# Side-chain swaps in a minibinder against a Planococcus sigma24 protein

The target is a DNA-directed RNA polymerase specialized sigma24 family protein from Planococcus, or possibly one domain of it.

Target sequence: MSIDEQLIRRLADRDKQALSEIYDRYHLLVWNFARRNQADQASCEELVHFVFHELWARPVEFENGRKLAIALIECCKSKMAVQQKMKKCC

Starting binder sequence: SEEELEEAAELVFEFGMEYLEEAEDDEELIEVLSRKFRRHPEKARRLKELLERSGSIEEIAELAARVYGPQIGELAEEILEILESQ

Here is the predicted structure of the unmutated complex.
């Protein structure tokens, strides 16, 4: 079992330390994805906040047979698609 | 130089992120990256130049991991190896 799979299982058991460990491993990736795709810093911060909030709320949904990095990026893309702000360019 | 190393890490991040954004199903990494190199030949050529000047996949991967995240560092090794094979 990979370390990411172990961390997600700990999140499913409501272990907040596992959330902190995932944040430490992935926040730079998610932040840099947001910077590629958002017009300003506030929007980037909101996207990062949203992703880790969703991970905490529904960790099992990030356990979909994909690598965790891909699942986090897909979560970002889903949030961006819902915003319906067609005039934003990145 | 340090500036060239930073430029190489940024290009690795761009290719790595495109892979992560477009990875659907179990597409092979080499297939996705080869397509991205062909789509952005100027960036691929520049990255190859920077690798030749730095001479170190490990240095680029370490910087990419530190700046963009460990996942990008892991991808950097594969990206640069595939790029050298072309």
């Amino acid at each position: 079992m990979s370390i990411d799979e172990q961390l997600i299982r700990r999140l499913a058991d409501r272990d907040k330390q596992a959330l902190s460990e995932i944040y430490d491993r992935y926040h730079l990736l998610v932040w840099n994805f947001a910077r590629r795709n958002q017009a300003d810093q506030a929007s980037c911060e909101e996207l990062v906040h949203f992703v880790f909030h969703e991970l905490w709320a529904r960790p099992v949904e990030f356990e979909n047979g994909r690598k965790l990095a891909i699942a986090l990026i897909e979560c970002c893309k889903s949030k961006m698609a819902v915003q319906q702000k067609m005039k934003k360019c990145c | 130089s340090e500036e060239e190393l930073e430029e190489a890490a940024e290009l690795v991040f761009e290719f790595g992120m495109e892979y992560l954004e477009e990875a659907e199903d179990d597409e092979e990494l080499i297939e996705v990256l080869s397509r991205k190199f062909r789509r952005h030949p100027e960036k691929a050529r520049r990255l190859k130049e920077l690798l030749e000047r730095s001479g170190s996949i490990e240095e680029i991967a370490e910087l990419a991991a530190r700046v963009y995240g460990p996942q990008i560092g892991e991808l950097a090794e594969e990206i640069l190896e595939i790029l050298e094979s072309q």

All structures are computed, and every verdict on binding comes from prediction rather than measurement.

## Design 1: glutamate 18 to glutamine, tyrosine 68 to arginine, glutamine 71 to asparagine

Q: The reference, meaning the best design so far, is the starting binder. How do these swaps in its helices 1, 4 and 5 compare?

A: Predicted binding is about unchanged, so the reference stays. Gln18, like the glutamate, only grazes target Arg36. Arg68 hydrogen-bonds to target Asn32 but loses the tyrosine's backbone bond with target Leu29. The shorter Asn71 bonds to target Tyr26 instead of the Arg25 backbone and leaves Leu29. Nearby, binder Pro70 gains contact while Phe13, Val67 and Ile72 lose some, so gains and losses may cancel.

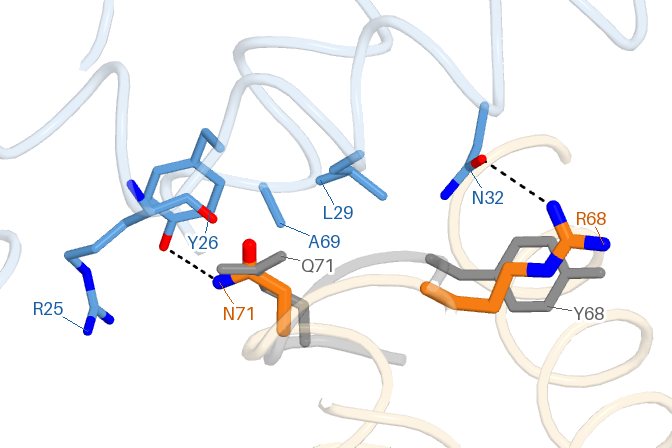
Glutamine 71 to asparagine and tyrosine 68 to arginine near target Tyr26, Leu29 and Asn32, with old side chains gray, new ones orange and target residues blue. Only one of the repeated predictions is pictured each time, with dashes for its possible hydrogen bonds; a bond that most other predictions lack is treated as absent in the text.

## Design 2: glutamate 21 to phenylalanine, valine 67 to arginine

Q: What do an aromatic ring in helix 1 and a positive charge in helix 4 do?

A: The pair is predicted to weaken binding greatly. Glu21 lies against target Phe33, its backbone hydrogen-bonded to target Lys77. Phe21 loses that bond, though it touches Phe33, Ile73 and Lys77. Arg67 keeps the valine's backbone bond to target Asn32. Broader contact is no guarantee of improvement, but neither swap can be blamed individually.

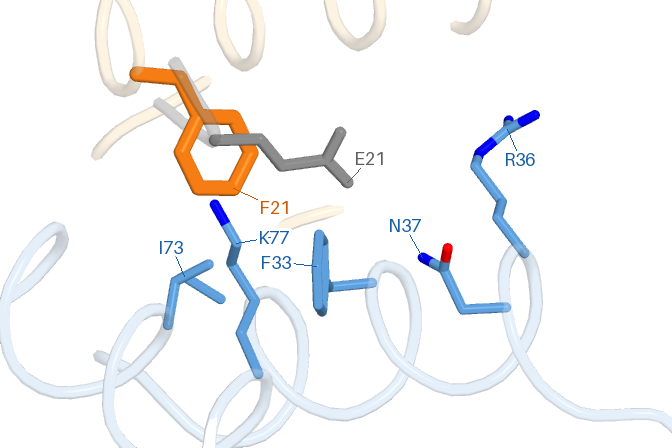
Glutamate 21 to phenylalanine beside target Phe33, Ile73 and Lys77.

## Design 3: glutamate 21 to asparagine, alanine 23 to asparagine, tyrosine 68 to tryptophan

Q: How does the binder fare with these amides and a larger ring?

A: It scores far below the reference. No reliable bound arrangement emerges, so the new contacts are unknown. In the reference, loop residue Ala23 has no lasting contact, whereas Glu21 meets target Phe33 and Tyr68 rests on target Asn32. Disturbing both sites may be too much.

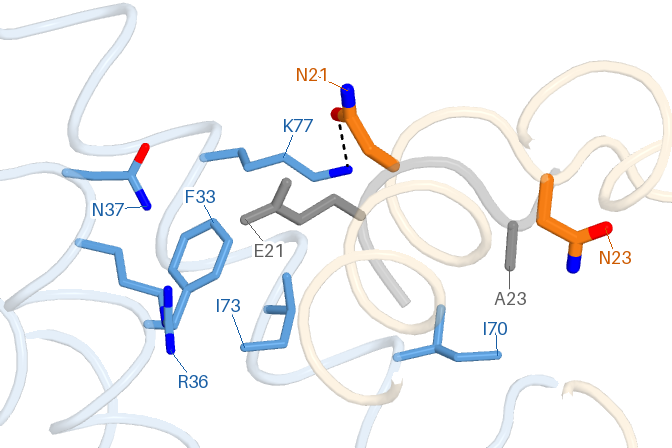
Glutamate 21 to asparagine and alanine 23 to asparagine near target Phe33, Ile70 and Lys77.

## Design 4: alanine 23 to lysine

Q: What happens with a long, charged side chain in the loop after helix 1?

A: The design is predicted to bind more weakly. Lys23 reaches target Ile70, which the alanine does not, so contacts alone fail to explain the loss. A positive charge may be unwelcome near that greasy residue and target Lys67.

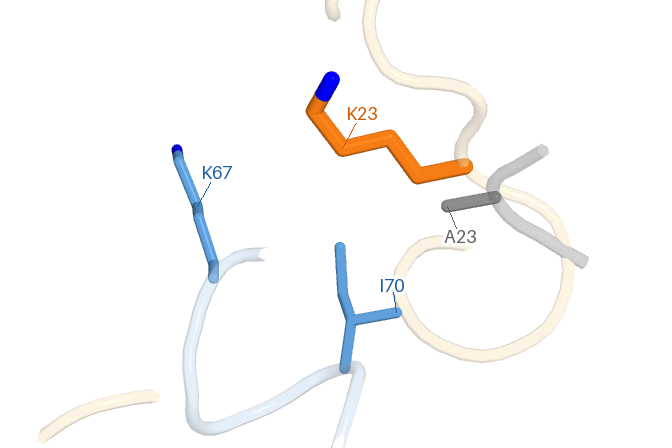
Alanine 23 to lysine near target Lys67 and Ile70.

## Design 5: tyrosine 68 to asparagine, isoleucine 72 to phenylalanine

Q: What follows when helix 4 loses a ring and helix 5 gains one?

A: The swaps are predicted to impair binding. Asn68 keeps the backbone bond with target Leu29 and hydrogen-bonds to target Asn32, where the tyrosine ring lay. Phe72 still touches Leu29, but binder Gln71 now leans on target Arg25 without bonding to its backbone. Either swap could be responsible.

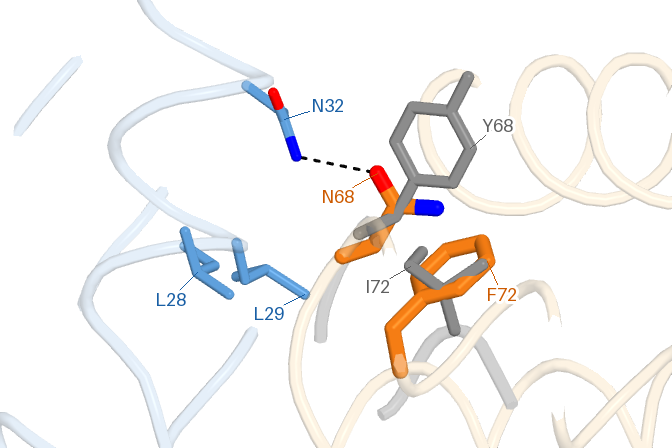
Tyrosine 68 to asparagine and isoleucine 72 to phenylalanine by target Leu29 and Asn32.

## Design 6: glutamate 21 to aspartate

Q: Does shortening this helix 1 acid matter?

A: Yes, it is predicted to weaken binding. Asp21 forms a salt bridge with target Lys77 but gives up the backbone bond to it and the contact with target Phe33. Binder Tyr68 also loses its backbone bond with target Leu29. The charge pair apparently cannot repay those losses.

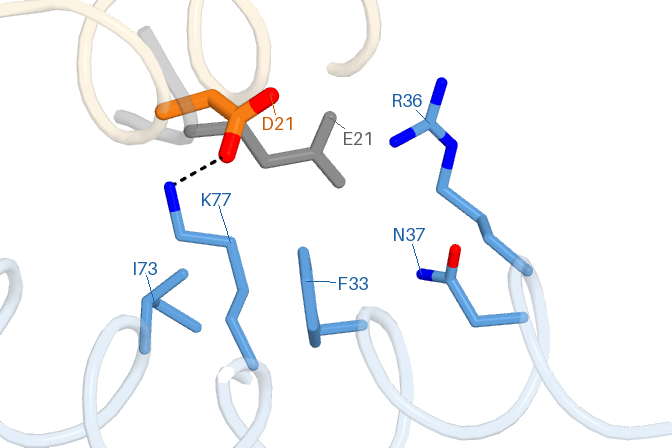
Glutamate 21 to aspartate near target Phe33 and Lys77.

## Design 7: leucine 20 to alanine, glutamate 21 to aspartate

Q: What if the neighboring leucine is shortened too?

A: This design scores far below the reference. The prediction settles on no dependable placement. Leu20 normally nestles against target Leu29 and Ala69, and since Asp21 alone costs less, removing that hydrophobic contact probably adds to the damage.

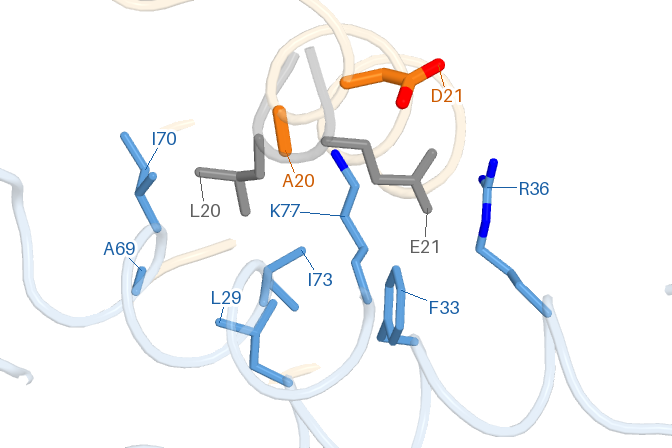
Leucine 20 to alanine and glutamate 21 to aspartate, laid onto the earlier design's pose near target Leu29, Phe33, Ala69 and Lys77.

## Design 8: proline 70 to aspartate

Q: How does an acid early in helix 5 compare?

A: It scores about level with the reference, which stays. Pro70 only brushes target Arg25, and Asp70 makes no lasting contact. An opposite charge nearby does not necessarily produce a salt bridge.

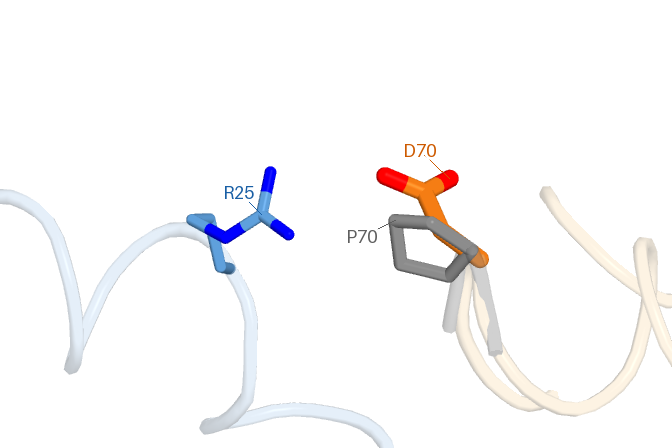
Proline 70 to aspartate near target Arg25.

## Design 9: phenylalanine 13 to glycine, glutamate 21 to lysine

Q: What comes of removing one helix 1 side chain and reversing another's charge?

A: The binder is predicted to bind more weakly. Gly13 loses the ring's contact with target Asn32 and Arg36, while Lys21 keeps the glutamate's contacts with target Phe33 and Lys77. The missing ring is a plausible cause, though glycine also destabilizes helices and the new charge may contribute.

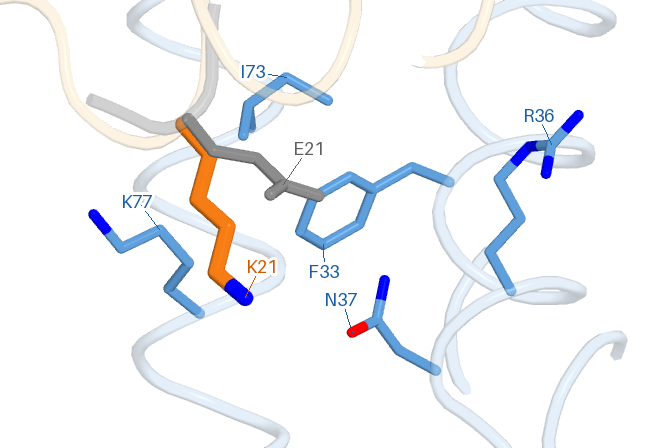
Glutamate 21 to lysine beside target Phe33 and Lys77.

## Design 10: methionine 17 to isoleucine, glutamate 81 to lysine

Q: What do a branched side chain in helix 1 and a charge reversal in helix 5 bring?

A: They are predicted to strengthen binding, and both enter the new reference. Met17 touches target Leu29, Phe33 and Arg36; Ile17 trades Leu29 for Ile73. Binder Glu18 gains a salt bridge with Arg36. Position 81 stays clear of the target, making a better hydrophobic fit at 17 the likelier cause, though it is not tested alone.

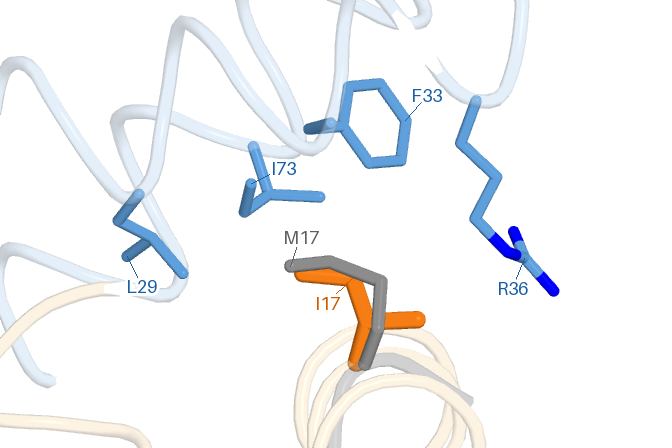
Methionine 17 to isoleucine among target Leu29, Phe33, Arg36 and Ile73.

## Design 11: isoleucine 17 to methionine, isoleucine 30 to valine, valine 67 to asparagine

Q: How does methionine's return fare alongside swaps in helices 2 and 4?

A: The combination scores below the reference. Met17 moves back from target Ile73 to Leu29, and binder Glu18 and Glu21 lose salt bridges with target Arg36. Position 30 remains off the interface, and Asn67 keeps the backbone bond to target Asn32. This fits a preference for Ile17 without proving it.

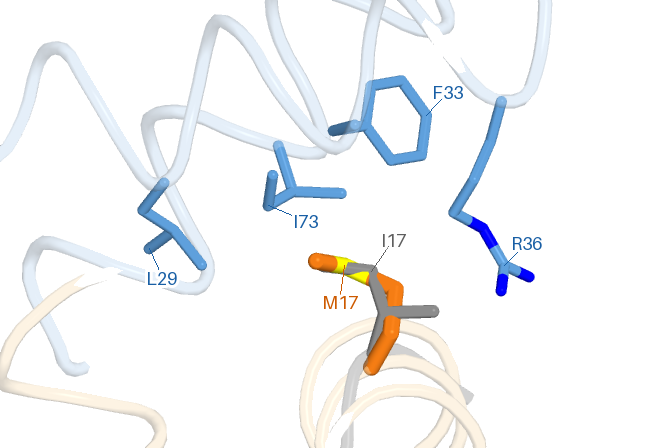
Isoleucine 17 to methionine among target Leu29, Phe33, Arg36 and Ile73.

## Design 12: glutamine 71 to proline

Q: What does proline do near the start of helix 5?

A: The design is predicted to bind more tightly and becomes the reference. Glutamine's hydrogen bond to the target Arg25 backbone disappears, and Pro71 sits against target Arg25 and Tyr26. Binder Pro70 and Glu74 also engage Arg25, the latter through a salt bridge, while Glu18 and Glu21 lose their bridges to target Arg36. Proline suits a helix's first turn, and its rigid ring may seat this end more snugly.

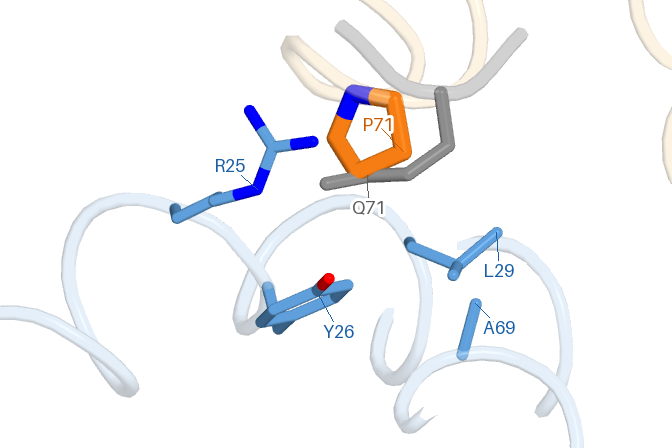
Glutamine 71 to proline beside target Arg25, Tyr26 and Leu29.

## Design 13: leucine 20 to alanine

Q: What is the effect of this helix 1 swap on its own?

A: It is predicted to impair binding severely. In this reference, Leu20 fills the space by target Leu29, Ala69 and Ile70, whereas Ala20 merely skims Ile70. A methyl group seems too small to cover this hydrophobic patch.

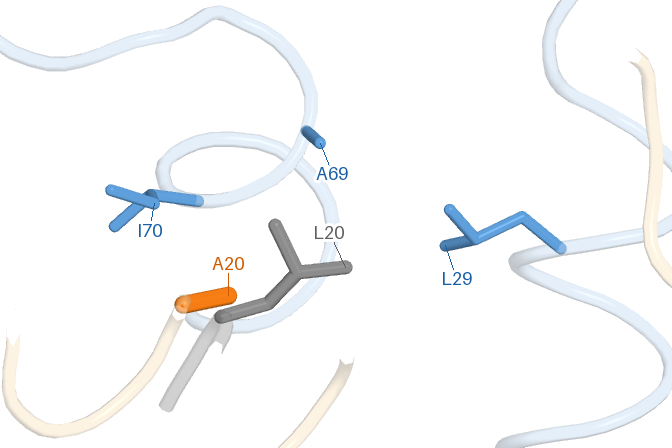
Leucine 20 to alanine near target Leu29, Ala69 and Ile70.

## Design 14: glutamate 14 to glutamine, glutamate 21 to lysine, valine 67 to arginine

Q: How does a more positive binder fare?

A: It is predicted to bind more weakly. Gln14 loses a faint contact with target Arg36. Lys21, like the glutamate here, only grazes target Phe33, Ile73 and Lys77, and Arg67 keeps the backbone bond to target Asn32. With contacts so similar, repulsion from target Arg36 and Lys77 is a possible explanation.

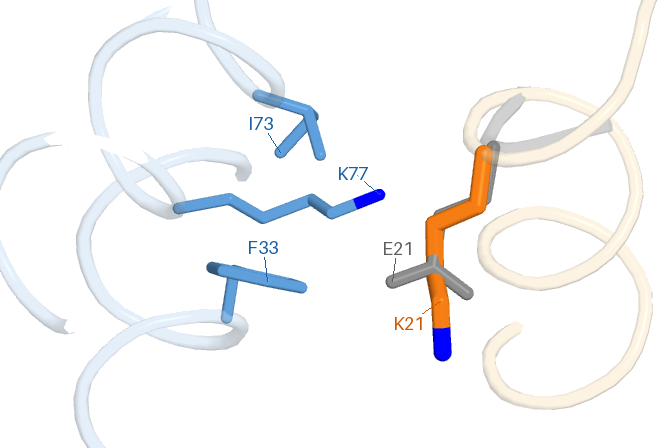
Glutamate 21 to lysine near target Phe33, Ile73 and Lys77.

## Design 15: glutamate 21 to alanine, lysine 36 to histidine, phenylalanine 37 to methionine

Q: What results from a small residue in helix 1 and these swaps in helix 2?

A: The design scores above the reference and replaces it, carrying all three swaps forward. Glu21 has only glancing contacts, while Ala21 restores the backbone hydrogen bond to target Lys77. Binder positions 36 and 37 stay off the interface. Small, helix-friendly alanine may allow a closer approach, although the other swaps could help through the fold.

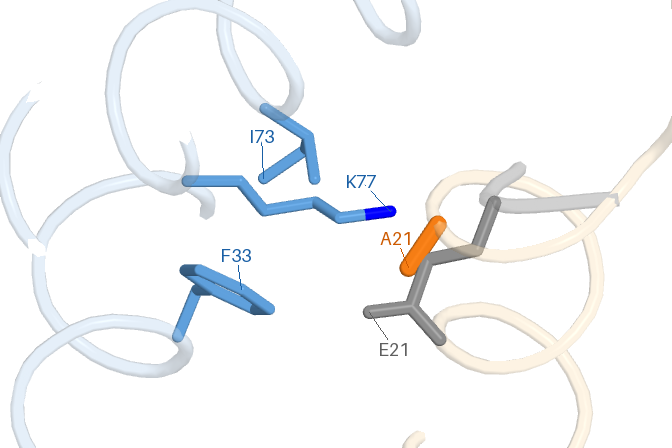
Glutamate 21 to alanine near target Phe33, Ile73 and Lys77.

## Design 16: isoleucine 72 to leucine

Q: Are these isomers interchangeable in helix 5?

A: No, the swap is predicted to weaken binding. Ile72 presses against target Leu29, which Leu72 hardly reaches, and binder Ile17 loses contact with target Ile73. Where the side chain branches seems to matter, even at equal size.

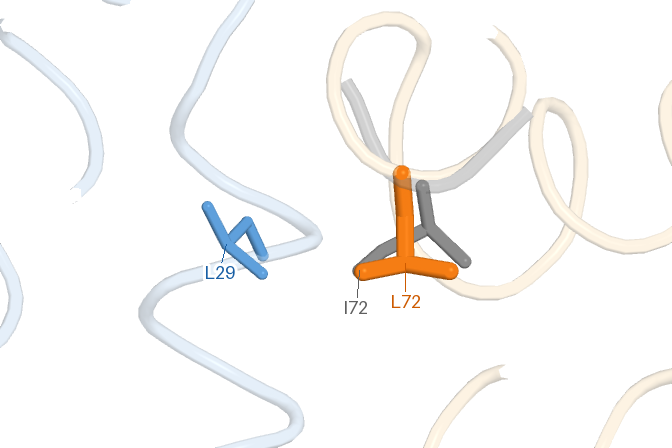
Isoleucine 72 to leucine beside target Leu29.

## Design 17: leucine 20 to glutamate

Q: How does an acid fare at this helix 1 position?

A: Predicted binding is far weaker. Glu20 touches target Ile70 but abandons the leucine's partners, Leu29 and Ala69. Binder Ala21 loses its backbone bond to target Lys77, and a new salt bridge from binder Glu14 to target Arg36 does not compensate. As with alanine, the hydrophobic patch is probably left poorly covered.

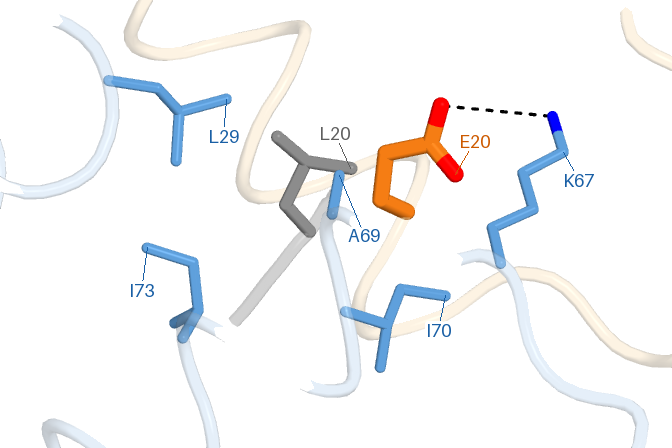
Leucine 20 to glutamate near target Leu29, Ala69 and Ile70.

## Design 18: proline 71 to aspartate

Q: What happens when this helix 5 ring gives way to an acid?

A: The design scores far below the reference. Pro71 rests on target Arg25, Tyr26 and Leu29, but the variant yields no trustworthy complex. A charged group probably suits the tyrosine and leucine poorly, despite the nearby arginine.

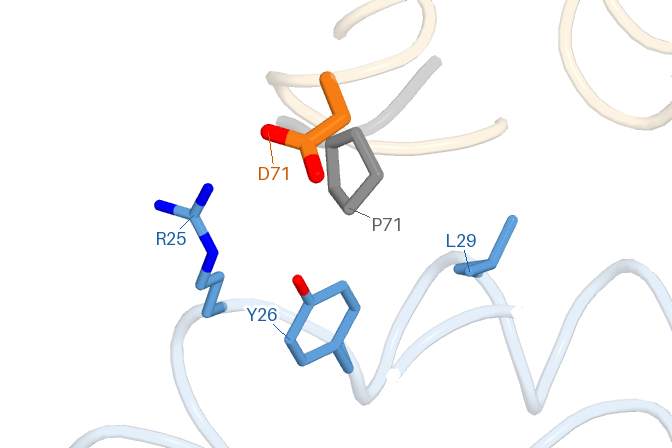
Proline 71 to aspartate near target Arg25, Tyr26 and Leu29.

## Design 19: glutamate 14 to isoleucine, aspartate 25 to leucine, leucine 75 to phenylalanine

Q: What does extra hydrophobic bulk in helix 1, the following loop and helix 5 do?

A: It is predicted to impair binding greatly, so the reference stays. Ile14 lies against target Arg36 and Leu25 against target Gly65 and Arg66, where the acids made only light contact with the arginines. Position 75 stays off the interface. Binder Leu20 gains target Ile70, while Ile17 loses target Ile73. These contacts do not explain so large a drop, though removing acids near arginines may contribute.

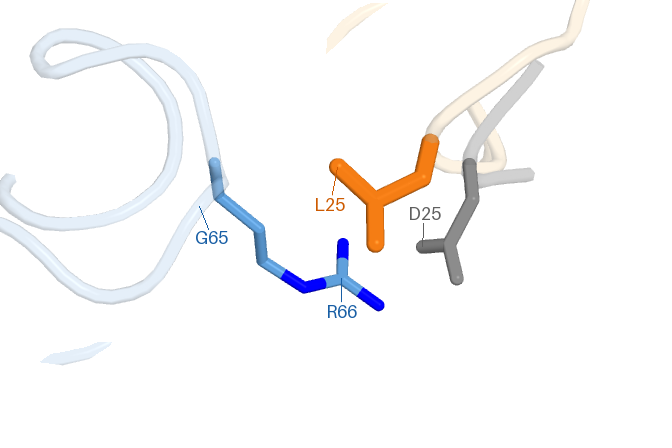
Aspartate 25 to leucine near target Gly65 and Arg66, with the old binder laid onto the new pose.

## The final design

Design 15 is the overall best. It scores far above the starting binder, has a confidently predicted interface, and carries Ile17, Ala21, His36, Met37, Pro71 and Lys81.

Final binder sequence: SEEELEEAAELVFEFGIEYLAEAEDDEELIEVLSRHMRRHPEKARRLKELLERSGSIEEIAELAARVYGPPIGELAEEILKILESQ

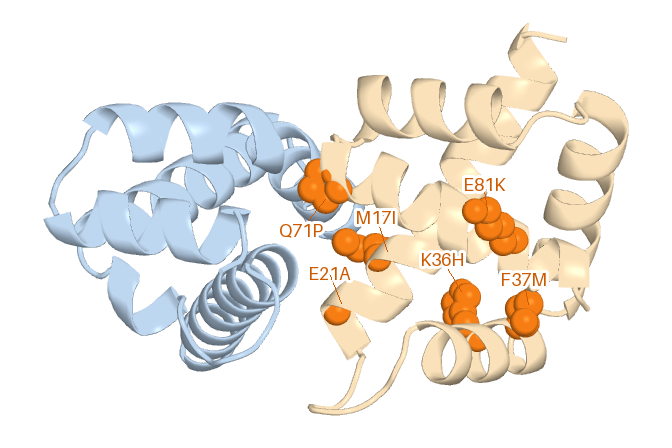
The whole final complex, with the target pale blue, the binder pale orange and side chains that differ from the start as orange spheres.

## What this target wants from a binder

The predictions favor well-fitted hydrophobic side chains: binder Leu20 on target Leu29 and Ala69, Ile72 on Leu29, and Pro71 against Arg25, Tyr26 and Leu29. Single swaps support each of these. Combined swaps also point to Ile17 by target Phe33 and Ile73, and to a small Ala21 whose backbone bonds to target Lys77.

Around that core, the best model has binder Phe13 on target Asn32 and Arg36, backbone bonds from Val67 and Tyr68 to target Asn32 and Leu29 respectively, and Glu74 paired with target Arg25.

The predictions disfavor shrinking Leu20, reshaping Ile72, placing acids at binder positions 20 or 71, and putting aspartate at 21 or lysine at 23. Added positive charge also looks risky, though mostly tested in combination. A new salt bridge or extra contact is a poor trade when it displaces the hydrophobic fit.